The target is a type II toxin-antitoxin system PemK/MazF family toxin: MEINSFDIVLCEFYFSNLNQSKKRPVLVFKNNLPFDDFIAIPISSKIEKMSNDEILIELKNFENGSIPVKSKLILRKTFVVSKSSVIKKYGTVKEDFFKYTKKQFCKYFEC

The starting antibody Fv, with heavy (HC) and light (LC) chains each numbered sequentially: VH: QVQLVQSGAEVKKPGASVKVSCKASGYIFSNHFVHWVRQAPGQGLEWMGYIFPVLGITKYNEKFKGKATMTSDTSASTAYMELSSLRSDDTAVYYCARPEGMLGSFAYWGQGTTVTVSS VL: DIVMTQSPSTLSASVGDRVTITCKASQSIDDEVAWYQQKPGKAPKLLISDDLELESGVPSRFSGSGSGTEFTLTISSLQPDDFATYFCQQVYSFPLTFGQGTKLEIK

Predicted starting complex, target first:
């Protein structure tokens, strides 16, 4: 499965501290890391409280595909994950939404 | 196996500087945040900041800006933290730590480096 | 900065006791808390991750609960190996902050 920046994908994670797996949708923020890794921003449907490091994502932000419900990107929880963890591609966000996300990422992480 | 191995204990005079190293193994060093946490004698834990080598970005707890400088050498799989203008209240154990898969909760810790500042 | 306040500061208990350590955040942090155990001369050990999940290899007698501003670490039946200092940590926003610690001592 080809994974590109702008993509929204479902990943399965095995955490050594959990001794189990979880599935979580993520935004592919930066592809092309060594060893088929990518930088991911996790997505949560828990949008009742929003902080400055969280970005609303909804159907209107997608170029192709969708997510089941209005959700949020959680910038503070950015992490690196292997492409082998990707089990499904939900779609791709619009370029202007991705550019906005990059701007907010660098504001939060001071890049 | 993920390991973080830190440099040995240091004894310094006030006004000196010290550079603590944290050598990583068992994972792709550049792909993961490295955080620094200090613990003064008999005290709790204080987050000092991080470096994210693949993006070359750092973030400091405001309390330690100007005191700490965090760098890395990807070719040596090593993170560094330099403390400048040491004072006696900089006496502490300094840990490097790495989160597991997510930013914030530290699954992996170095053994700690004791820095003692005394006249 | 989010202040994490632990109680009690010191807790005396016997093997087999059920103990509860609480941590209060100065603002809502959802469930974004982690818990650590630290023994003298050693680095902290992660017990409960920031989604209230038990770390791999941690005995099932440890559990975390709570949301919003109040969180608890529970040890259902205290064992000799559990006498240590315990810290909570919020992972909701920078700067990341820890509680001041709870020293669990043998009675």
């Amino acid at each position: 499965m080809e994974i590109n920046s702008f993509d929204i994908v479902l990943c399965e994670f095995y955490f050594s501290n959990l001794n189990q797996s979880k599935k979580r949708p993520v935004l592919v923020f930066k592809n092309n890391l060594p060893f088929d890794d990518f930088i991911a921003i996790p997505i949560s449907s828990k949008i009742e409280k929003m902080s400055n490091d969280e970005i609303l994502i909804e159907l209107k932000n997608f170029e192709n595909g969708s997510i089941p419900v209005k959700s949020k990107l959680i910038l503070r929880k950015t992490f690196v994950v292997s492409k082998s963890s990707v089990i499904k591609k939900y779609g791709t966000v619009k370029e202007d939404f991705f550019k906005y996300t990059k701007k907010q990422f660098c504001k939060y992480f001071e890049c | 196996q993920v390991q973080l191995v830190q440099s040995g204990a240091e004894v310094k005079k006030p006004g000196a500087s010290v550079k603590v190293s944290c050598k990583a193994s068992g994972y792709i060093f550049s792909n993961h945040f490295v955080h620094w946490v200090r613990q003064a004698p008999g005290q709790g834990l204080e987050w000092m900041g991080y470096i994210f080598p693949v993006l070359g970005i750092t973030k400091y707890n405001e309390k330690f800006k100007g005191k700490a400088t965090m760098t890395s050498d990807t070719s040596a799989s090593t993170a560094y933290m330099e403390l400048s203008s040491l004072r006696s209240d900089d006496t502490a154990v300094y840990y490097c730590a790495r989160p597991e898969g997510m930013l914030g909760s530290f699954a992996y810790w170095g053994q700690g480096t004791t820095v003692t500042v005394s006249s | 900065d989010i202040v994490m306040t632990q109680s009690p500061s010191t807790l005396s208990a016997s093997v087999g006791d059920r103990v509860t350590i609480t941590c209060k955040a100065s603002q809502s942090i959802d469930d974004e808390v982690a818990w650590y155990q630290q023994k003298p001369g050693k680095a902290p050990k992660l017990l409960i991750s920031d989604d209230l999940e038990l770390e791999s290899g941690v005995p099932s007698r440890f559990s975390g609960s709570g949301s919003g501003t109040e969180f608890t670490l529970t040890i259902s039946s205290l064992q000799p190996d559990d006498f240590a200092t315990y810290f909570c940590q919020q992972v909701y926003s920078f700067p990341l902050t820890f509680g001041q610690g709870t020293k669990l001592e043998i009675k």

All structures and binding effects described here are computed, and none is a laboratory measurement.

Variant LC S56L, in CDR-L2, comes out about level with the start in predicted affinity. The serine rests against target N17, while the leucine lies against neighboring S16. One loop contact seems simply to replace another, and the starting Fv remains the working design.

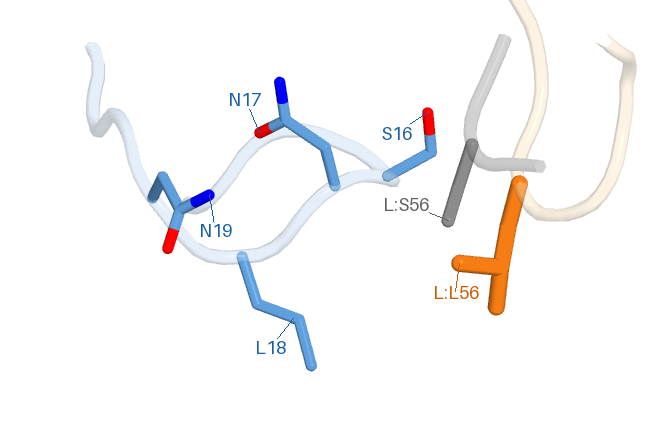
LC S56L, with the old side chain in gray, the new one in orange, and target S16, N17, L18 and N19 in blue. The close-ups each come from a single predicted structure, whose polar contacts are dashed; the description keeps to bonds found in a majority of the models.

Predicted affinity for the LC S56F variant stays about the same. Phenylalanine meets target N17 as serine does, and elsewhere LC E32 stops packing against target K77. Neither hydrophobic replacement appears to gain anything from this largely polar stretch of the target, so serine stays.

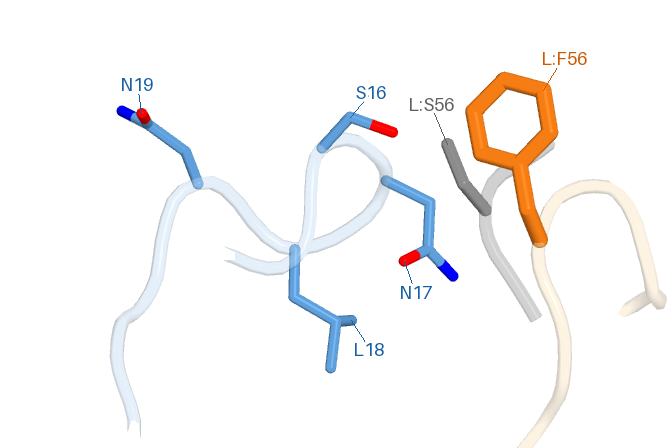
LC S56F beside target S16, N17, L18 and N19.

Carrying HC K59V in CDR-H2, the binder is predicted to bind far worse than the working design. The lysine donates a hydrogen bond to the backbone of target Y108 and forms a salt bridge with target E110. A short, nonpolar valine side chain can do neither, which may explain the loss, though the variant has no reliable modelled pose to inspect. The change is dropped.

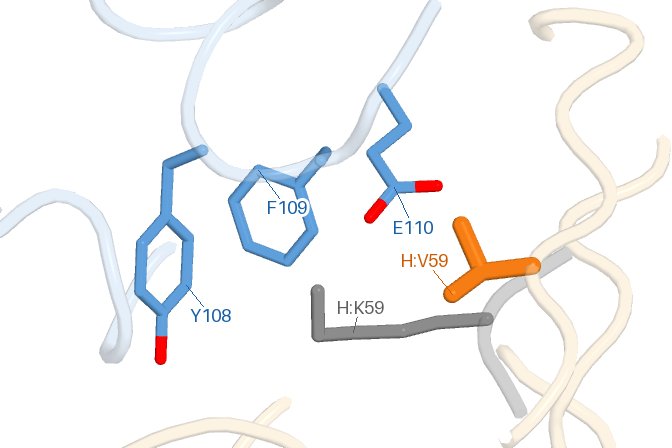
HC K59V with target Y108, F109 and E110.

Variant LC D30E, in CDR-L1, leaves predicted affinity roughly unchanged. Aspartate only grazes target K72, and the longer glutamate brings its negative charge near that of target E54. Elsewhere, new contacts with target T78, Y108 and F109 appear, while hydrogen bonds to target Y108 and R76 and packing between LC E32 and target K77 disappear. These shifts may cancel out, and the change is not kept.

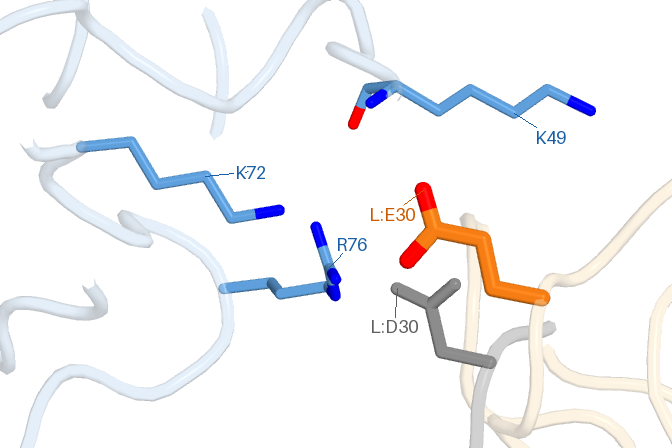
LC D30E with target K49, K72 and R76.

Predicted affinity for the HC K59Y variant falls steeply, and the complex cannot be modelled with confidence. Tyrosine is larger than valine and can donate a hydrogen bond, but it too lacks a positive charge to pair with target E110. Together the two trials suggest that lysine's charge and flexible reach matter here, and it is retained.

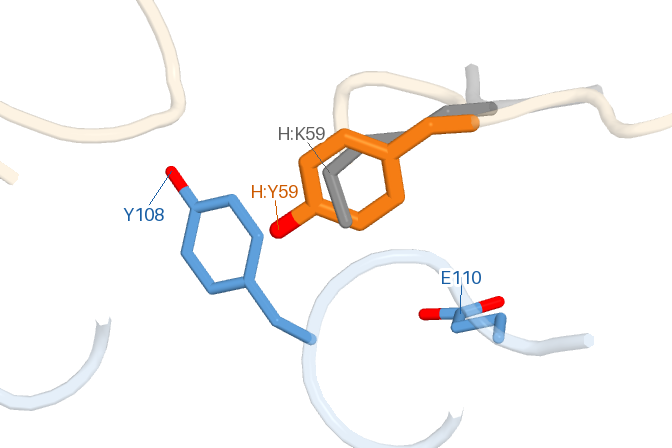
HC K59Y beside target Y108 and E110.

With HC L55I in CDR-H2, the binder is expected to bind worse than the working design. Both side chains nestle against target K30, I39 and F105. LC E32 loses its packing with target K77, but that also happens in neutral trials, so the contacts do not explain the drop. Branching nearer the backbone may fit this site less well. Leucine stays.

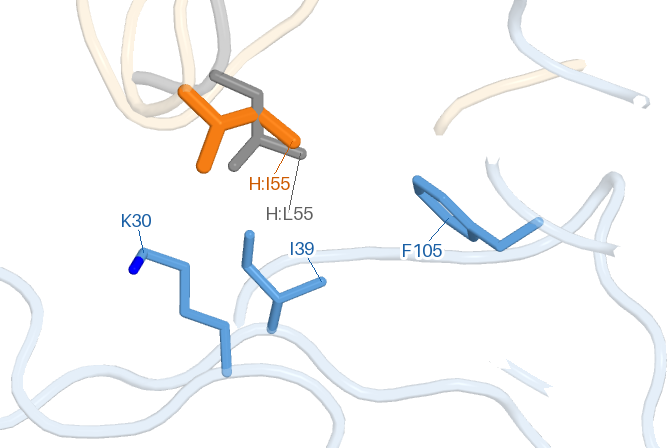
HC L55I among target K30, I39 and F105.

Variant LC S93D, in CDR-L3, roughly matches the working design in predicted affinity. Serine makes only glancing contact with target R76 and Y108. Aspartate adds a hydrogen bond to Y108, and the LC L54 backbone gains one to target S16, but the new carboxylate sits close to target D53. Repulsion plausibly offsets the added bonds, and the change is set aside.

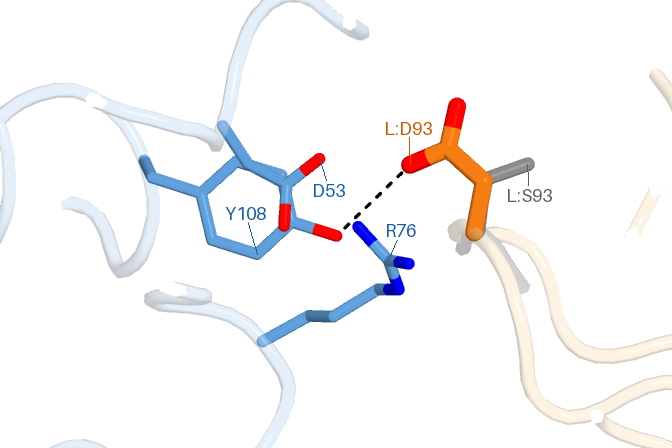
LC S93D with target D53, R76 and Y108.

Predicted affinity for the LC D51P variant, in CDR-L2, holds about steady. Aspartate forms a salt bridge with target K22, whereas proline hardly reaches that lysine. This bridge apparently contributes little on its own, as is common when the cost of shedding water balances the attraction. The working design keeps aspartate.

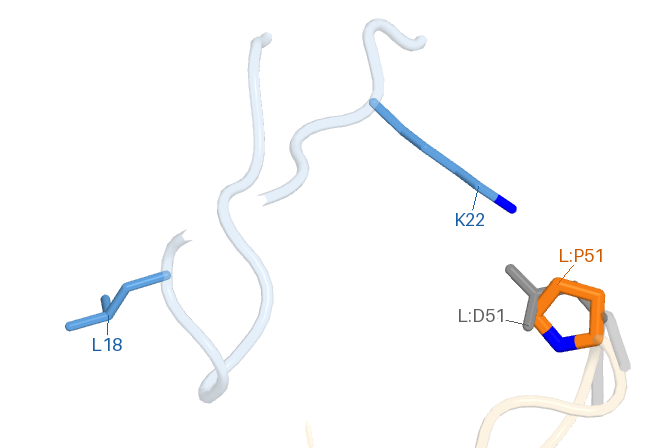
LC D51P near target L18 and K22.

Carrying HC L55W, the binder is predicted to bind far more weakly than the working design. Leucine fits against target K30, I39 and F105, and the much larger indole probably cannot be accommodated there. No trustworthy pose emerges to confirm crowding, and the change is discarded.

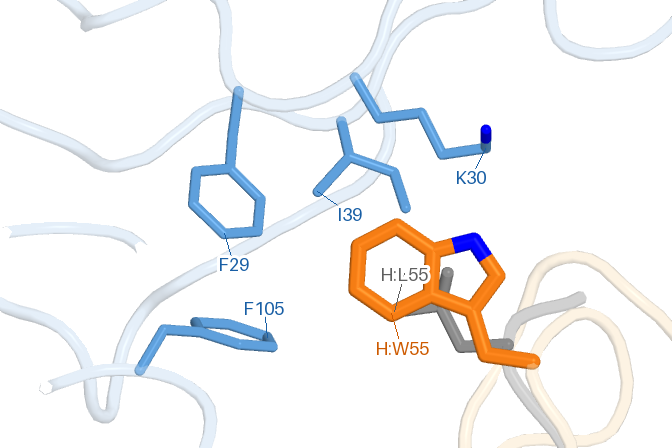
HC L55W with target F29, K30, I39 and F105.

Variant HC T58A, in CDR-H2, brings no real shift in predicted affinity. Threonine and alanine both just brush target F109 and E110. Unlike the adjacent HC K59, this side chain seems to add little to the interface. The working design is unchanged.

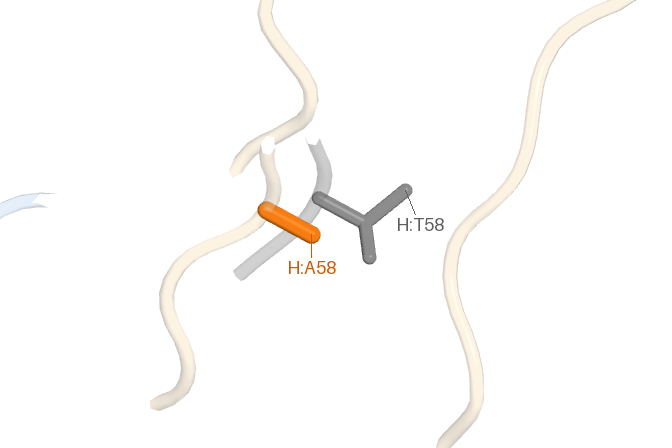
HC T58A, with no target residue near enough to be drawn.

Predicted affinity for the HC M102P variant, in CDR-H3, rises sharply. Methionine lies against target K77, while proline packs against the aromatic rings of target F15 and F79. Packing between LC E32 and target K77 is again lost. Proline's ring pairs well with aromatic faces and also restricts the backbone, so the gain may come from better hydrophobic contact, a more ordered loop, or both. This variant becomes the working design.

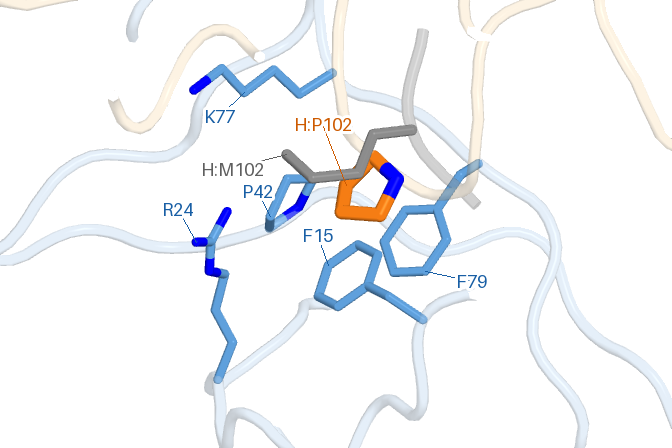
HC M102P with target F15, R24, P42, K77 and F79.

With LC D51E added, the binder is predicted to bind better than the new working design. In this background aspartate already pairs with target K22 and R24. Glutamate keeps both salt bridges and adds one to target K77, although a bridge between HC K65 and target E110 is lost. The extra methylene probably lets the charge reach more of this basic cluster. Proline's neutral result here comes from before HC M102P, when aspartate bridges only to K22. The change is carried forward.

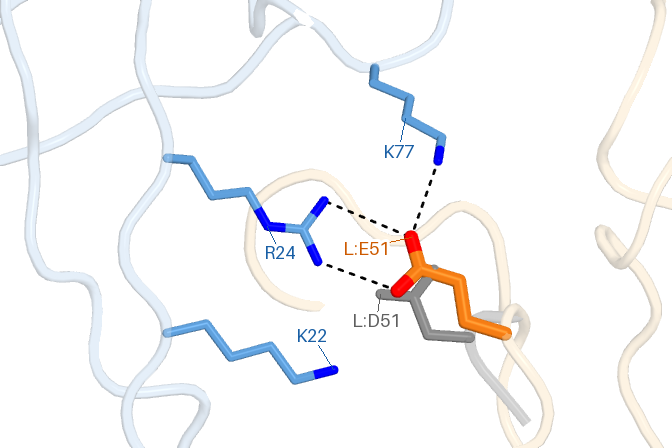
LC D51E with target K22, R24 and K77.

Variant LC F94L, in CDR-L3, yields a gain in predicted affinity. Phenylalanine packs against target Y108, which the smaller leucine only skims. Nearby, HC K59 gains packing with target E110 and HC Y50 loses it with target F109. These contacts offer no clear explanation, though less bulk may let neighboring residues settle more comfortably. The change joins the working design.

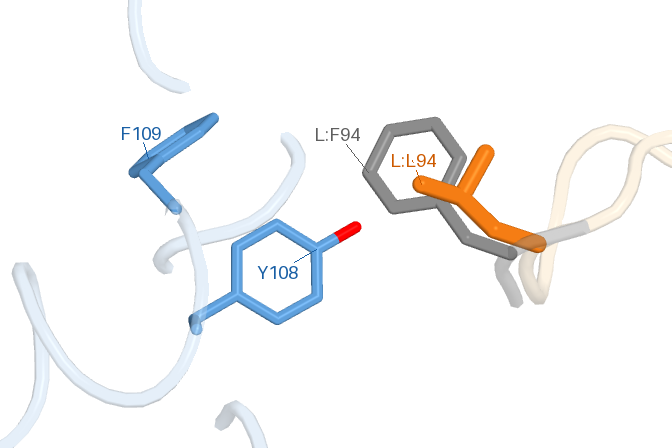
LC F94L beside target Y108 and F109.

Predicted affinity for the HC A107S variant, in CDR-H3, drops a long way. Alanine's methyl group sits against target N17, whereas serine holds no lasting contact and the binder shifts on the target. HC E100 also loses its packing with N17, as do HC V54 with target L33 and HC K59 with target E110. New contacts with target F15, K77 and F105 do not compensate. The added hydroxyl may upset a close fit at N17, and alanine is kept.

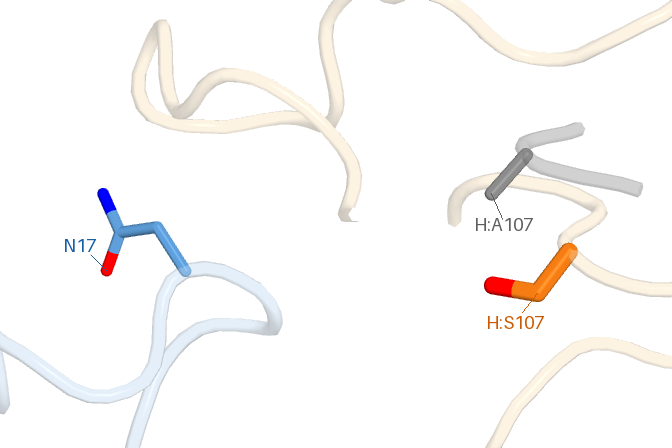
HC A107S next to target N17.

Carrying LC L96P in CDR-L3, the binder is expected to bind far worse than the working design. Neither residue consistently touches the target, so the effect is probably indirect: proline may distort the loop or the junction between the two chains. Target N17 loses its packing with HC E100 and HC A107 and its backbone hydrogen bond with LC S56. Added packing by HC Y50 on target F109 and LC L94 on target Y108 does not make up the difference, and the change is dropped.

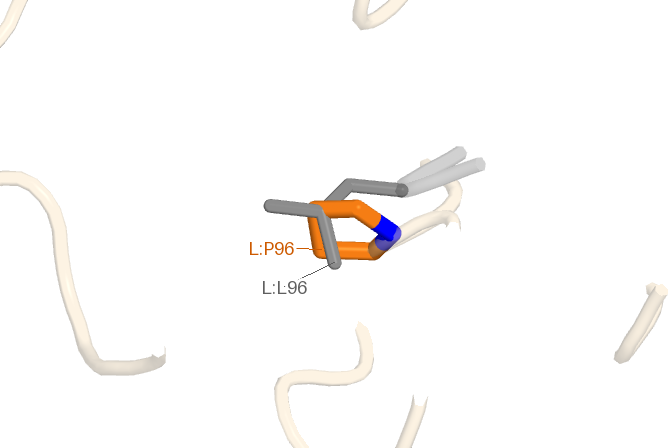
LC L96P, with no target residue close enough to appear.

Variant HC L55W, tried again on the current working design, gives a large loss in predicted affinity. Leucine here contacts target I39 and F105, and tryptophan once more leaves the binder's placement uncertain. The same result in two backgrounds supports the idea of a local size limit. Leucine remains.

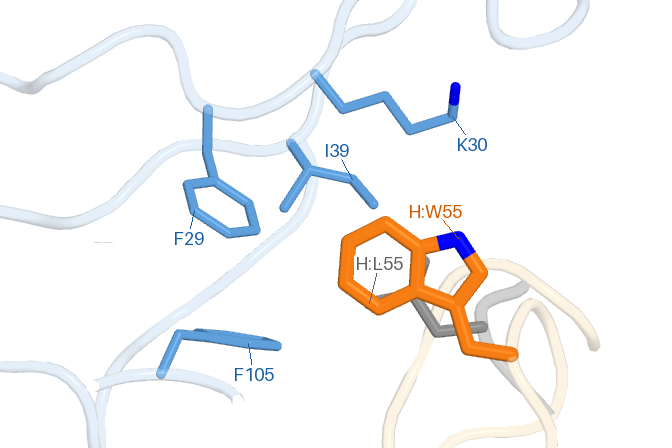
HC L55W among target F29, K30, I39 and F105.

The best design combines HC M102P, LC D51E and LC F94L, has a confidently modelled interface, and is predicted to bind far better than the start: VH: QVQLVQSGAEVKKPGASVKVSCKASGYIFSNHFVHWVRQAPGQGLEWMGYIFPVLGITKYNEKFKGKATMTSDTSASTAYMELSSLRSDDTAVYYCARPEGPLGSFAYWGQGTTVTVSS VL: DIVMTQSPSTLSASVGDRVTITCKASQSIDDEVAWYQQKPGKAPKLLISDELELESGVPSRFSGSGSGTEFTLTISSLQPDDFATYFCQQVYSLPLTFGQGTKLEIK

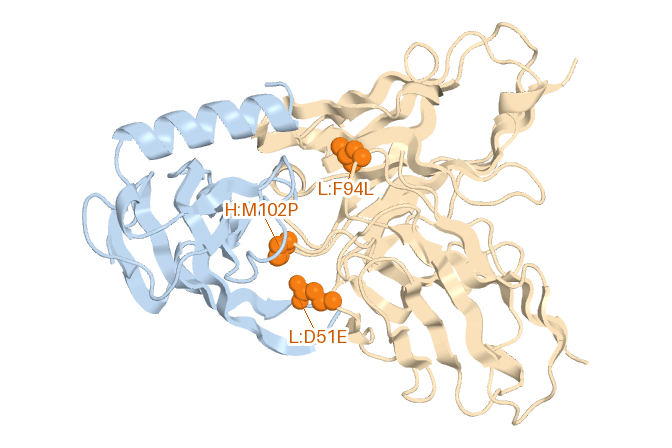
The whole final complex, with the target in pale blue, the binder in pale orange, and the side chains of HC M102P, LC D51E and LC F94L as orange spheres.

Against this target, the predictions favor compact hydrophobic side chains and well-placed charges. Proline at HC 102 brings the largest gain and, in the final model, packs against target F13, F15, K77 and F79. At LC 51, glutamate has the reach to engage target K22, R24 and K77 together. Leucine suits HC 55, against target I39 and F105, and lysine suits HC 59, beside the target Y108 backbone and E110. Leucine is also preferred to phenylalanine at LC 94, for less obvious reasons. The contacts that HC E100, HC A107 and LC S56 make with target N17 appear worth preserving, since both trials that disrupt this group in the improved design lose heavily in predicted affinity.

The predictions argue against isoleucine or tryptophan at HC 55, valine or tyrosine at HC 59, serine at HC 107 and proline at LC 96. They show no benefit from hydrophobic bulk at LC 56, or from acidic changes at LC 30 and LC 93 that land beside the target's own negative charges.